# Substitutions in a minibinder against nucleoside-triphosphatase FGF47_00385

Target, nucleoside-triphosphatase FGF47_00385: MKIFLTGLPSSGKSTVLIKTIELLRSKGLKVGGIVTPEIISSGKRVGFYVKDVYSEETEVFASISFKFGLKLGKYSVNVGALDKIAIKAIDFAVENCDVICVDEIGKMEFFSEKFKSKISSLMLINKPIVAVLHRAFVNQFKKYGEVIEVTPANREKLPEELMKHIISS

Starting minibinder: QEKSEEEKEREREANEEEIQYLLITIADLTIAIREMLADPNASPAEIGRAARKFGNDAEDVVHSVKALQ

Predicted structure:
């Protein structure tokens, strides 16, 4: 089962994923994977963390302050930091967790060829995956699972619906 | 000396993918702004949070467009 959450900016995609993780854990499931929270300073987005969902190990992988890395807009992307956390987190989740969560399958994360390859490998495994997917990648990934658009109308009830779907599989 | 035809093709494909990504991002941002402005139930706090999100996304688009030039 592969479920891709997509939607407009500020629709609540990441909040839906976090609440789904909390519900799955409340039912005794082990949940792994990665999330990539924004770093906000004085109302401005200045970078991104990468965080292991299971271990909570965290690194800054994109920042306006980095003097090295690949340029994406105003950020410099440290692919090594992304790989350090994300590859280990995903490999651990495949082996040890009941559900794998990924936030986000997007352009910045795909600067890493290792991450890109790891995501492709995830599409072939037989384990529940819930991922936040940038709309630009929907056509590439829709063949692997269900694409759900998160909206104000459905975002409150989606976490419970997703949890029930995953548990009943 | 010269880039191989394979390298030139890969660069063209990468640029086309970046342009498609930006067009989708711009279209989505435009729709999100319109829907937020049309929502009679949005609180001032929700509007403020959404506006900051939209501003940060728009700034990233500007920098990405400049990088293509």
């Amino acid at each position: 089962m592969k479920i891709f959450l997509t939607g407009l900016p500020s629709s609540g995609k990441s909040t839906v994923l976090i609440k789904t993780i909390e519900l799955l854990r409340s039912k005794g499931l082990k949940v792994g994977g990665i999330v990539t929270p924004e770093i906000i300073s004085s109302g401005k987005r200045v970078g991104f963390y990468v965080k292991d969902v299971y271990s909570e190990e965290t690194e800054v992988f994109a920042s306006i302050s980095f003097k090295f890395g690949l340029k994406l807009g105003k950020y410099s992307v440290n692919v090594g930091a992304l790989d350090k956390i994300a590859i280990k987190a995903i490999d651990f989740a495949v082996e040890n967790c009941d559900v794998i969560c990924v936030d986000e399958i997007g352009k910045m994360e795909f600067f890493s060829e290792k991450f890109k390859s790891k995501i492709s490998s995830l599409m072939l495994i037989n384990k529940p995956i819930v991922a936040v997917l940038h709309r630009a990648f929907v056509n590439q990934f829709k063949k692997y699972g269900e694409v759900i658009e998160v909206t104000p109308a459905n975002r409150e009830k989606l976490p419970e619906e997703l949890m029930k779907h995953i548990i009943s599989s | 000396q010269e880039k191989s035809e394979e390298e030139k093709e890969r660069e063209r494909e990468a640029n086309e993918e970046e342009i498609q990504y930006l067009l989708i991002t711009i279209a989505d941002l435009t729709i999100a702004i319109r829907e937020m402005l049309a929502d009679p139930n949005a609180s001032p706090a929700e509007i403020g949070r959404a506006a900051r999100k939209f501003g940060n996304d728009a700034e990233d688009v500007v920098h990405s467009v400049k990088a293509l030039q």

Every structure and every effect on binding described here is computed, not measured.

## Mutant 1: p.Glu59Asp

Against the running best, the starting design, p.Glu59Asp is predicted to leave binding about unchanged. In the binder's second helix, Glu59 forms salt bridges with target Lys44 and Lys74. The shorter aspartate keeps only the bridge to Lys74, suggesting that the other adds little. The substitution is not kept.

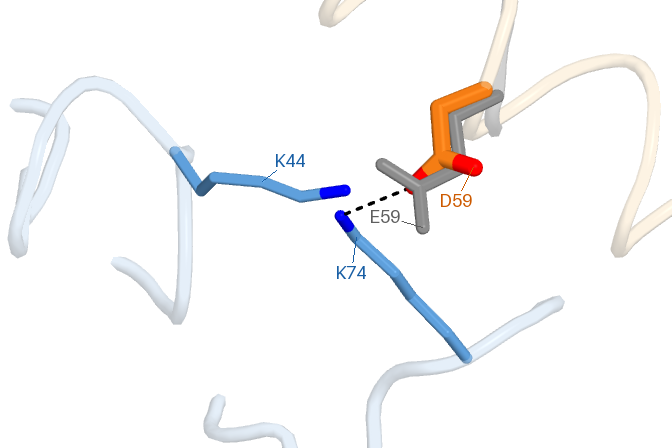
Binder p.Glu59Asp with target Lys44 and Lys74; the old side chain is gray, the new one orange and target residues blue. Throughout, dashed lines are the polar contacts of just the one model drawn; the description keeps to bonds found in a majority of the models.

## Mutant 2: p.Lys53Trp

Introducing p.Lys53Trp lowers the binder's predicted affinity. Lys53, in the binder's second helix, pairs with target Glu38, although it lies near the like-charged target Arg45. Tryptophan cannot be placed reliably, so lost charge pairing and added bulk are only possible explanations. Lysine stays.

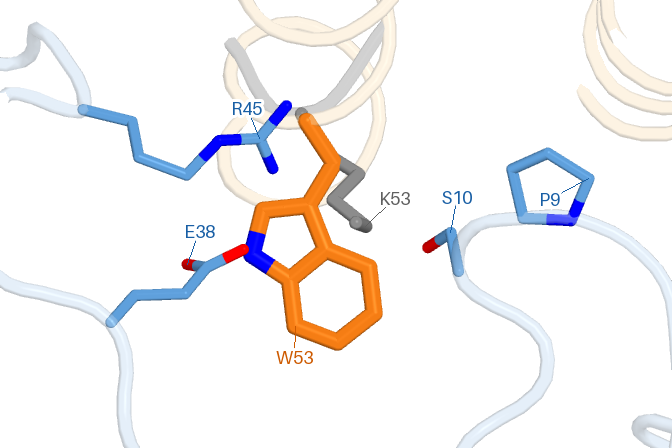
Binder p.Lys53Trp with target Pro9, Ser10, Glu38 and Arg45.

## Mutant 3: p.Asp60Arg

The p.Asp60Arg mutant shows sharply reduced binding in the prediction. Binder Asp60, on the second helix, forms a salt bridge with target Arg45 and both hydrogen-bonds to and rests against target Tyr75. The mutant's binding geometry is uncertain, but reversing the charge probably turns attraction into repulsion. Aspartate stays.

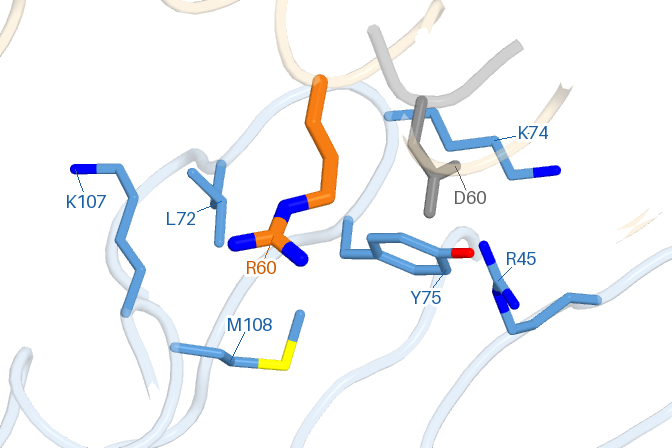
Binder p.Asp60Arg laid onto the earlier pose, with target Arg45, Lys74 and Tyr75.

## Mutant 4: p.Tyr21Asp

Here p.Tyr21Asp lowers computed binding. Tyr21, in the binder's first helix, lies against target Lys107, His134 and Ala136. No dependable arrangement emerges for aspartate, whose small, charged side chain presumably cannot replace the broad surface of a ring. Tyrosine is retained.

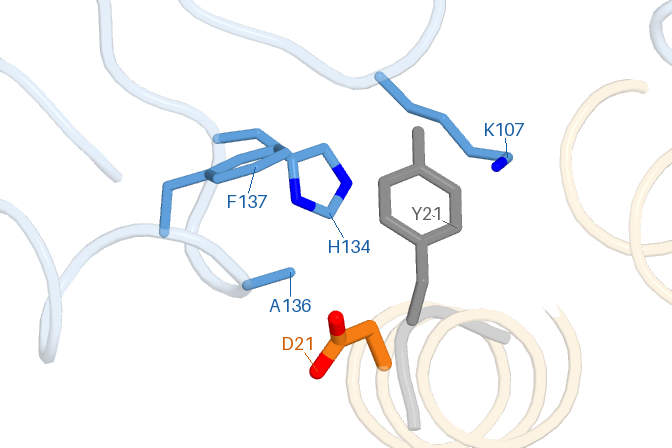
Binder p.Tyr21Asp laid onto the earlier pose, with target Lys107, His134 and Ala136.

## Mutant 5: p.Ile24Trp

Built from the running best, the p.Ile24Trp mutant is expected to be the weaker binder. Binder Ile24, on the first helix, makes a nonpolar contact with target Ala136. Tryptophan may be too large for this spot, though its placement is too uncertain to tell. The starting design remains the running best.

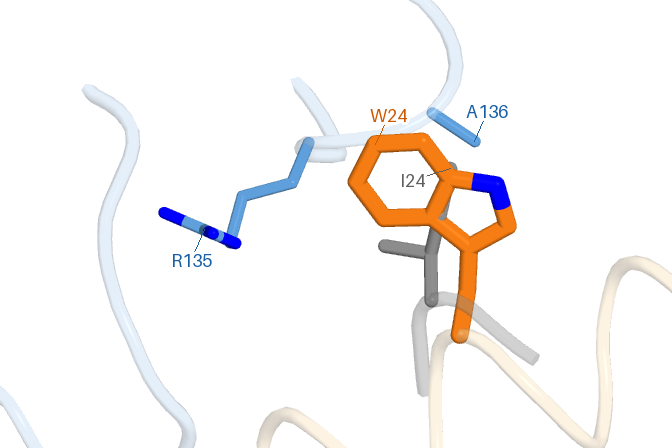
Binder p.Ile24Trp with target Arg135 and Ala136.

## Mutant 6: p.Glu18Phe

Against the running best, p.Glu18Phe is predicted to give a better binder. This first-helix position trades a salt bridge with target Lys107 for packing against target Leu72 and Phe110. Binder Glu17 and Tyr21 also gain contact with target Phe110, and binder Thr25 gains a hydrogen bond to target His134. Covering the hydrophobic patch appears to be worth more than the charge pair. The mutant becomes the running best.

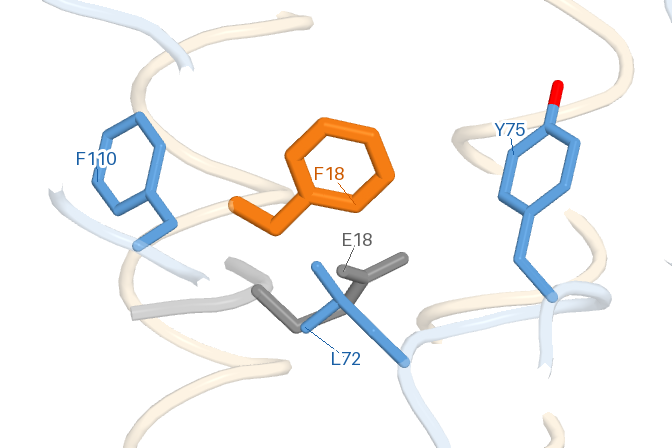
Binder p.Glu18Phe, the old binder laid onto the new pose, with target Leu72, Tyr75 and Phe110.

## Mutant 7: p.Asp60Ala

Introducing p.Asp60Ala lowers modelled affinity. In the running best, binder Asp60 bridges target Arg45 and Lys74 and hydrogen-bonds to target Tyr75, whereas alanine only grazes Arg45. A new hydrogen bond from binder Asn15 to the backbone of target Lys71 apparently cannot compensate. The substitution is dropped.

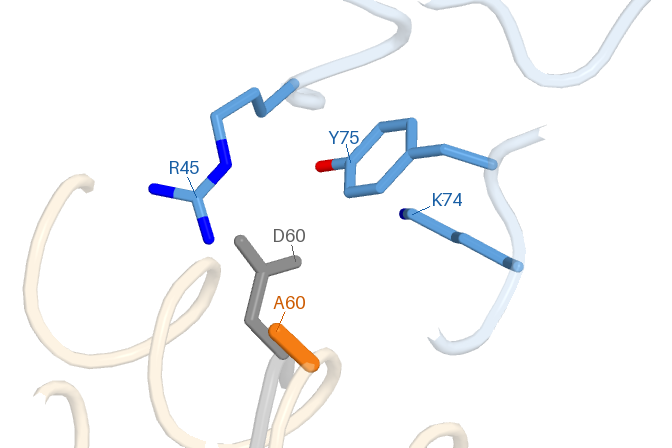
Binder p.Asp60Ala with target Arg45, Lys74 and Tyr75.

## Mutant 8: p.Asp28Thr

The p.Asp28Thr mutant shows greatly reduced predicted binding. Asp28, in the binder's first helix, nestles against target Leu8, Pro9 and Arg135 and forms a salt bridge with that arginine. Threonine has no reliable placement, but being neutral it cannot form the bridge, a likely cause of the loss. Aspartate stays.

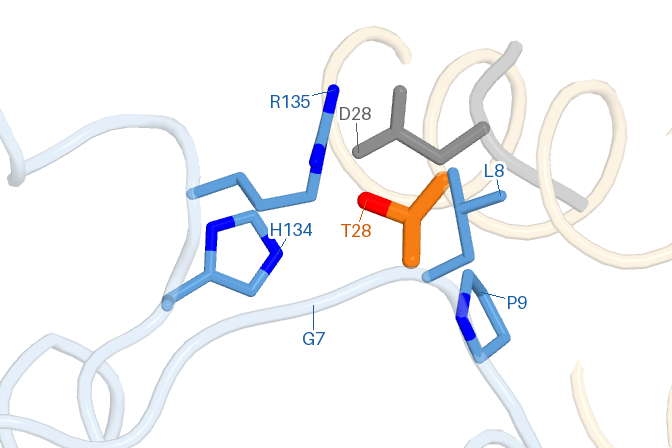
Binder p.Asp28Thr laid onto the earlier pose, with target Leu8, Pro9 and Arg135.

## Mutant 9: p.Ala14Val

Here p.Ala14Val keeps computed binding roughly steady. Binder Ala14, on the first helix, only brushes target Phe110, and valine does the same. The added nonpolar bulk seems to find little to cover, and the running best stands.

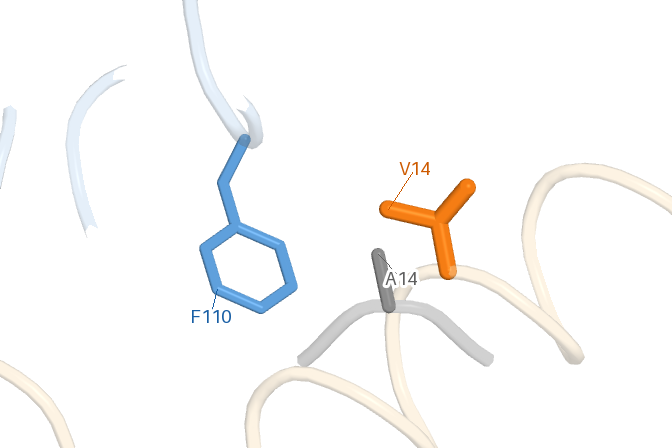
Binder p.Ala14Val, the old binder laid onto the new pose, with target Phe110.

## Mutant 10: p.Asp28Phe

Built from the running best, the p.Asp28Phe mutant is predicted to be much the weaker binder. It removes the carboxylate that pairs with target Arg135, and the ring's position is unresolved. Nearby target Leu8 and Pro9 are nonpolar, yet a hydrophobic side chain apparently cannot stand in for the charge. The substitution is not kept.

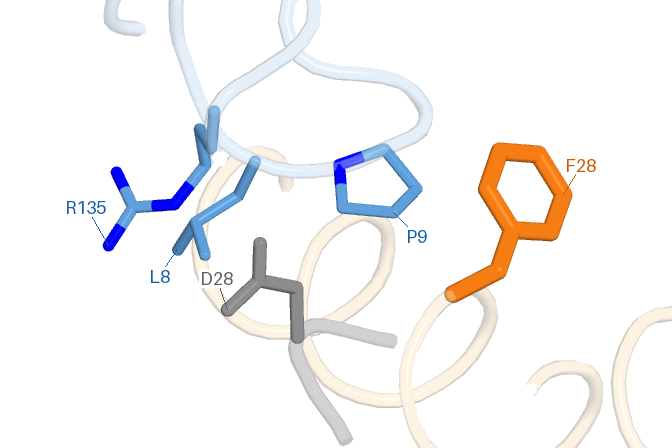
Binder p.Asp28Phe laid onto the earlier pose, with target Leu8, Pro9 and Arg135.

## Mutant 11: p.Phe18Ile

Against the running best, p.Phe18Ile is predicted to give a poorer binder. Isoleucine gives up target Leu72 and Phe110 and scarcely reaches target Lys107. Binder Glu17 and Tyr21 exchange target Phe110 for other contacts, and binder Thr25 loses its hydrogen bond. Hydrophobicity alone seems insufficient without the ring's reach and flat face. Phenylalanine stays.

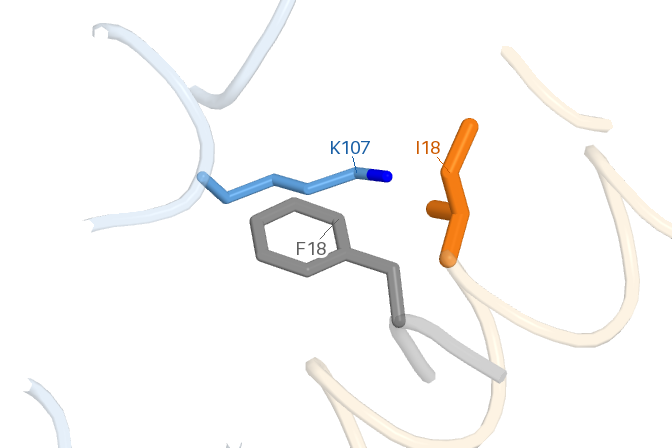
Binder p.Phe18Ile, the old binder laid onto the new pose, with target Lys107.

## Mutant 12: p.Glu35Arg

Introducing p.Glu35Arg raises predicted affinity. Binder Glu35, on the first helix, hardly meets target Leu8, while arginine lies against it, plausibly using the nonpolar stretch of its long side chain. Farther away, binder Glu11 and Asn15 gain hydrogen bonds to the backbone of target Lys71, which may contribute. The substitution joins p.Glu18Phe in the running best.

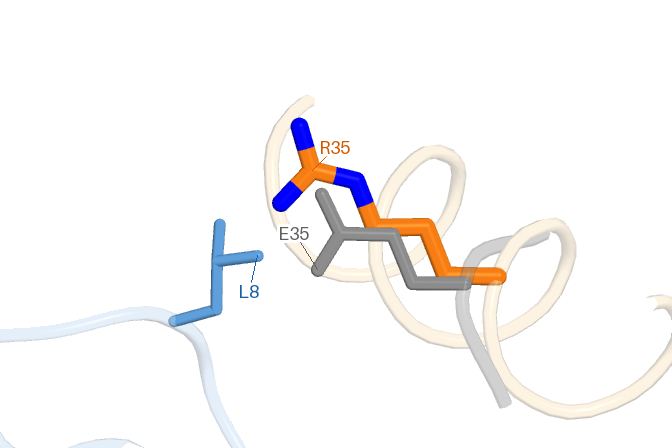
Binder p.Glu35Arg with target Leu8.

## Mutant 13: p.Asp28Ile

The p.Asp28Ile mutant shows far weaker modelled binding and is discarded. Isoleucine finds no trustworthy position where aspartate met target Leu8, Pro9 and Arg135. Like threonine and phenylalanine it is uncharged, which again points to the missing salt bridge.

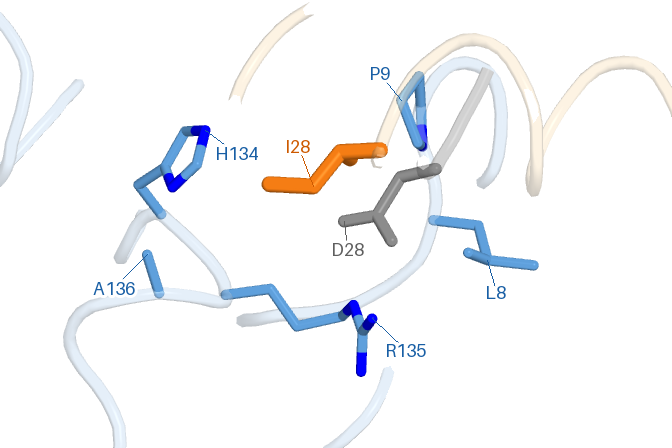
Binder p.Asp28Ile laid onto the earlier pose, with target Leu8, Pro9 and Arg135.

## Mutant 14: p.Ile24Met

Here p.Ile24Met sharply lowers predicted binding. Isoleucine contacts target His134 and Ala136; methionine contacts target Arg135 and Ala136, and the binder shifts. Binder Lys53 and Phe54 gain contacts around target Ser10, but binder Glu11 loses its hold on target Leu70 and Lys71. The longer side chain may push the helix out of place. The running best stands.

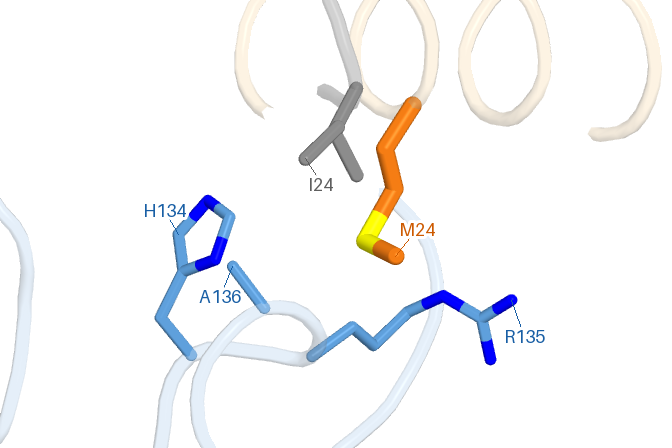
Binder p.Ile24Met with target His134, Arg135 and Ala136.

## Mutant 15: p.Phe18Gln

Built from the running best, the p.Phe18Gln mutant is expected to bind far more weakly. Binder Phe18 now sits against target Leu72, Tyr75 and Phe110, while glutamine instead hydrogen-bonds to target Lys107. The binder moves, its Tyr21 finding new contacts as its Glu11 leaves target Leu70 and Lys71. A polar contact seems a poor exchange for aromatic packing, and phenylalanine stays.

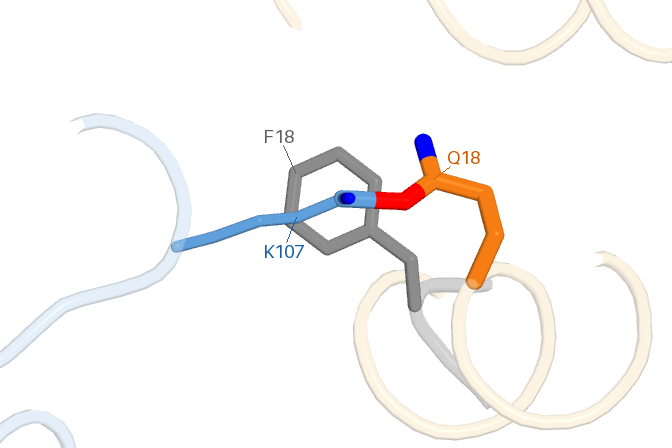
Binder p.Phe18Gln, the old binder laid onto the new pose, with target Lys107.

## Mutant 16: p.Phe18Glu

Against the running best, p.Phe18Glu is predicted to give a much poorer binder. The reversion restores the salt bridge with target Lys107 but abandons the hydrophobic patch. Again the binder shifts and its Glu11 loses target Leu70 and Lys71, suggesting that the ring helps seat the first helix. The reversion is dropped.

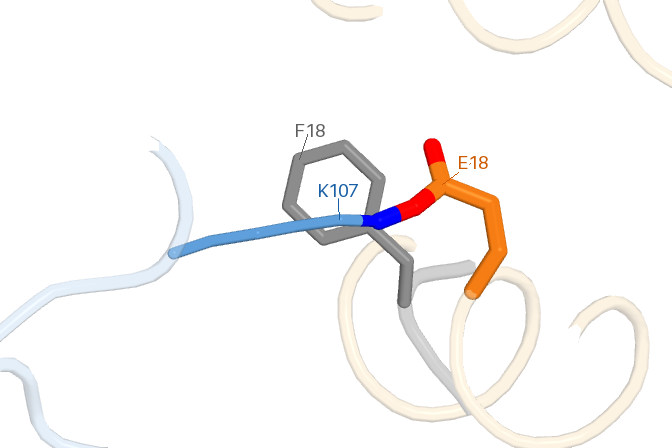
Binder p.Phe18Glu, the old binder laid onto the new pose, with target Lys107.

## Mutant 17: p.Asp60Leu

Introducing p.Asp60Leu greatly lowers computed affinity. Leucine resembles aspartate in shape but cannot form its salt bridges with target Arg45 and Lys74 or its hydrogen bond to target Tyr75. The mutant's geometry is uncertain, but together with the arginine and alanine results this suggests that the site needs negative charge. Aspartate stays.

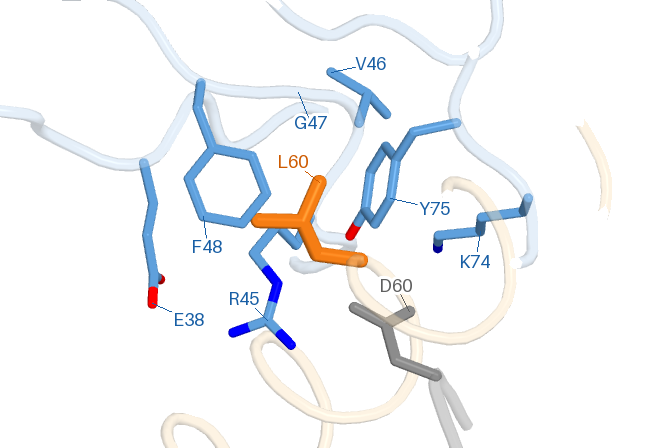
Binder p.Asp60Leu laid onto the earlier pose, with target Arg45, Lys74 and Tyr75.

## Mutant 18: p.Ile24Ala

The p.Ile24Ala mutant shows improved predicted binding and becomes the running best. Isoleucine presses against target His134 and Ala136, which alanine only skims, so the contacts do not explain the gain. Since tryptophan and methionine both fare worse than isoleucine, space may be tight here. Alanine's preference for helices could also help.

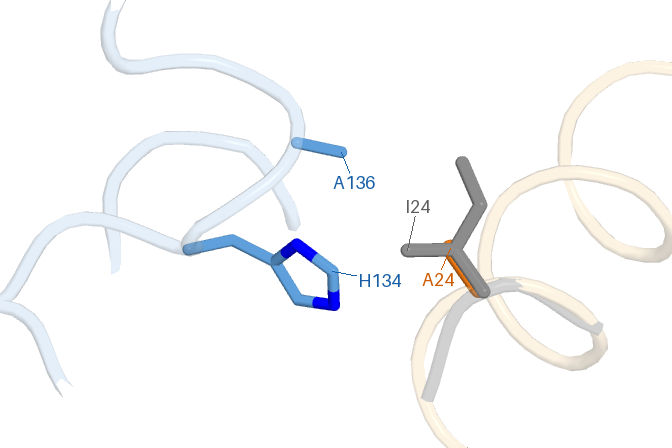
Binder p.Ile24Ala with target His134 and Ala136.

## Mutant 19: p.Asp28Thr

Here p.Asp28Thr, now alongside binder Ala24 and Arg35, again lowers predicted binding steeply. Aspartate still meets target Leu8 and Pro9 and pairs with target Arg135, while threonine again cannot be placed with confidence. The intervening gains apparently do not make the salt bridge dispensable, and aspartate is retained.

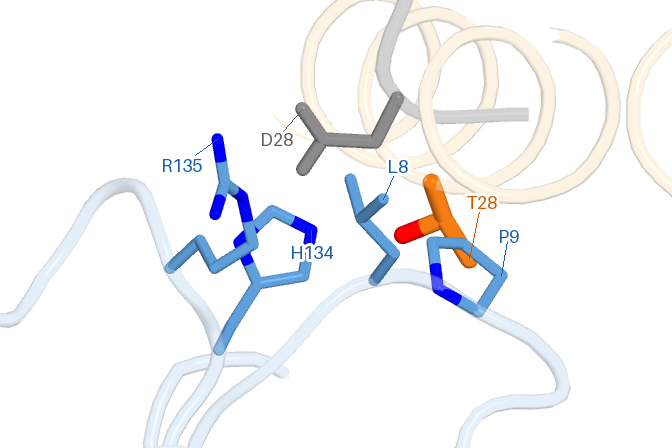
Binder p.Asp28Thr laid onto the earlier pose, with target Leu8, Pro9, His134 and Arg135.

## The design with p.Glu18Phe/p.Ile24Ala/p.Glu35Arg

The overall best design carries p.Glu18Phe/p.Ile24Ala/p.Glu35Arg. It is predicted to bind far better than the starting design, with a confidently modelled interface.

Final sequence: QEKSEEEKEREREANEEFIQYLLATIADLTIAIRRMLADPNASPAEIGRAARKFGNDAEDVVHSVKALQ

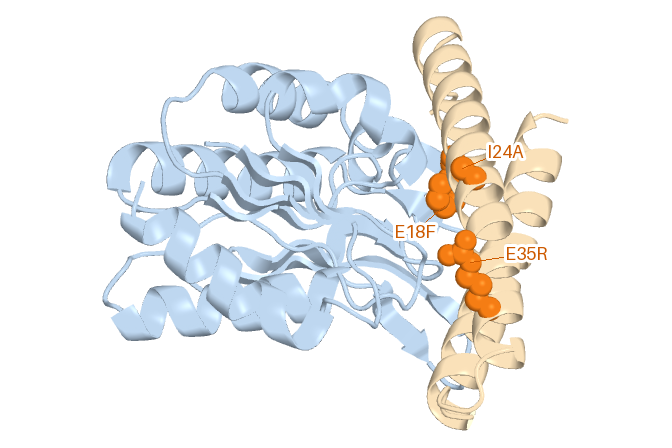
The final complex, with the target pale blue, the binder pale orange and side chains that differ from the start as orange spheres.

## What this target wants from a binder

The predictions favor two acidic anchors on the binder: Asp28 against target Arg135, and Asp60 against target Arg45, Lys74 and Tyr75. They also favor aromatic rings, with binder Phe18 covering target Leu72, Tyr75 and Phe110, and binder Tyr21 lying against target Lys107, Phe110 and His134 while hydrogen-bonding to target Glu104.

Among the side chains tried, the preferred ones elsewhere on the binder are a small alanine at 24, an arginine at 35 that reaches target Leu8, and a lysine at 53 that pairs with target Glu38. Binder positions 14 and 59 tolerate the conservative substitutions tested.

The predictions argue against removing either anchor's charge, replacing the rings at binder positions 18 and 21 with nonaromatic side chains, and placing long or bulky residues at 24 or tryptophan at 53.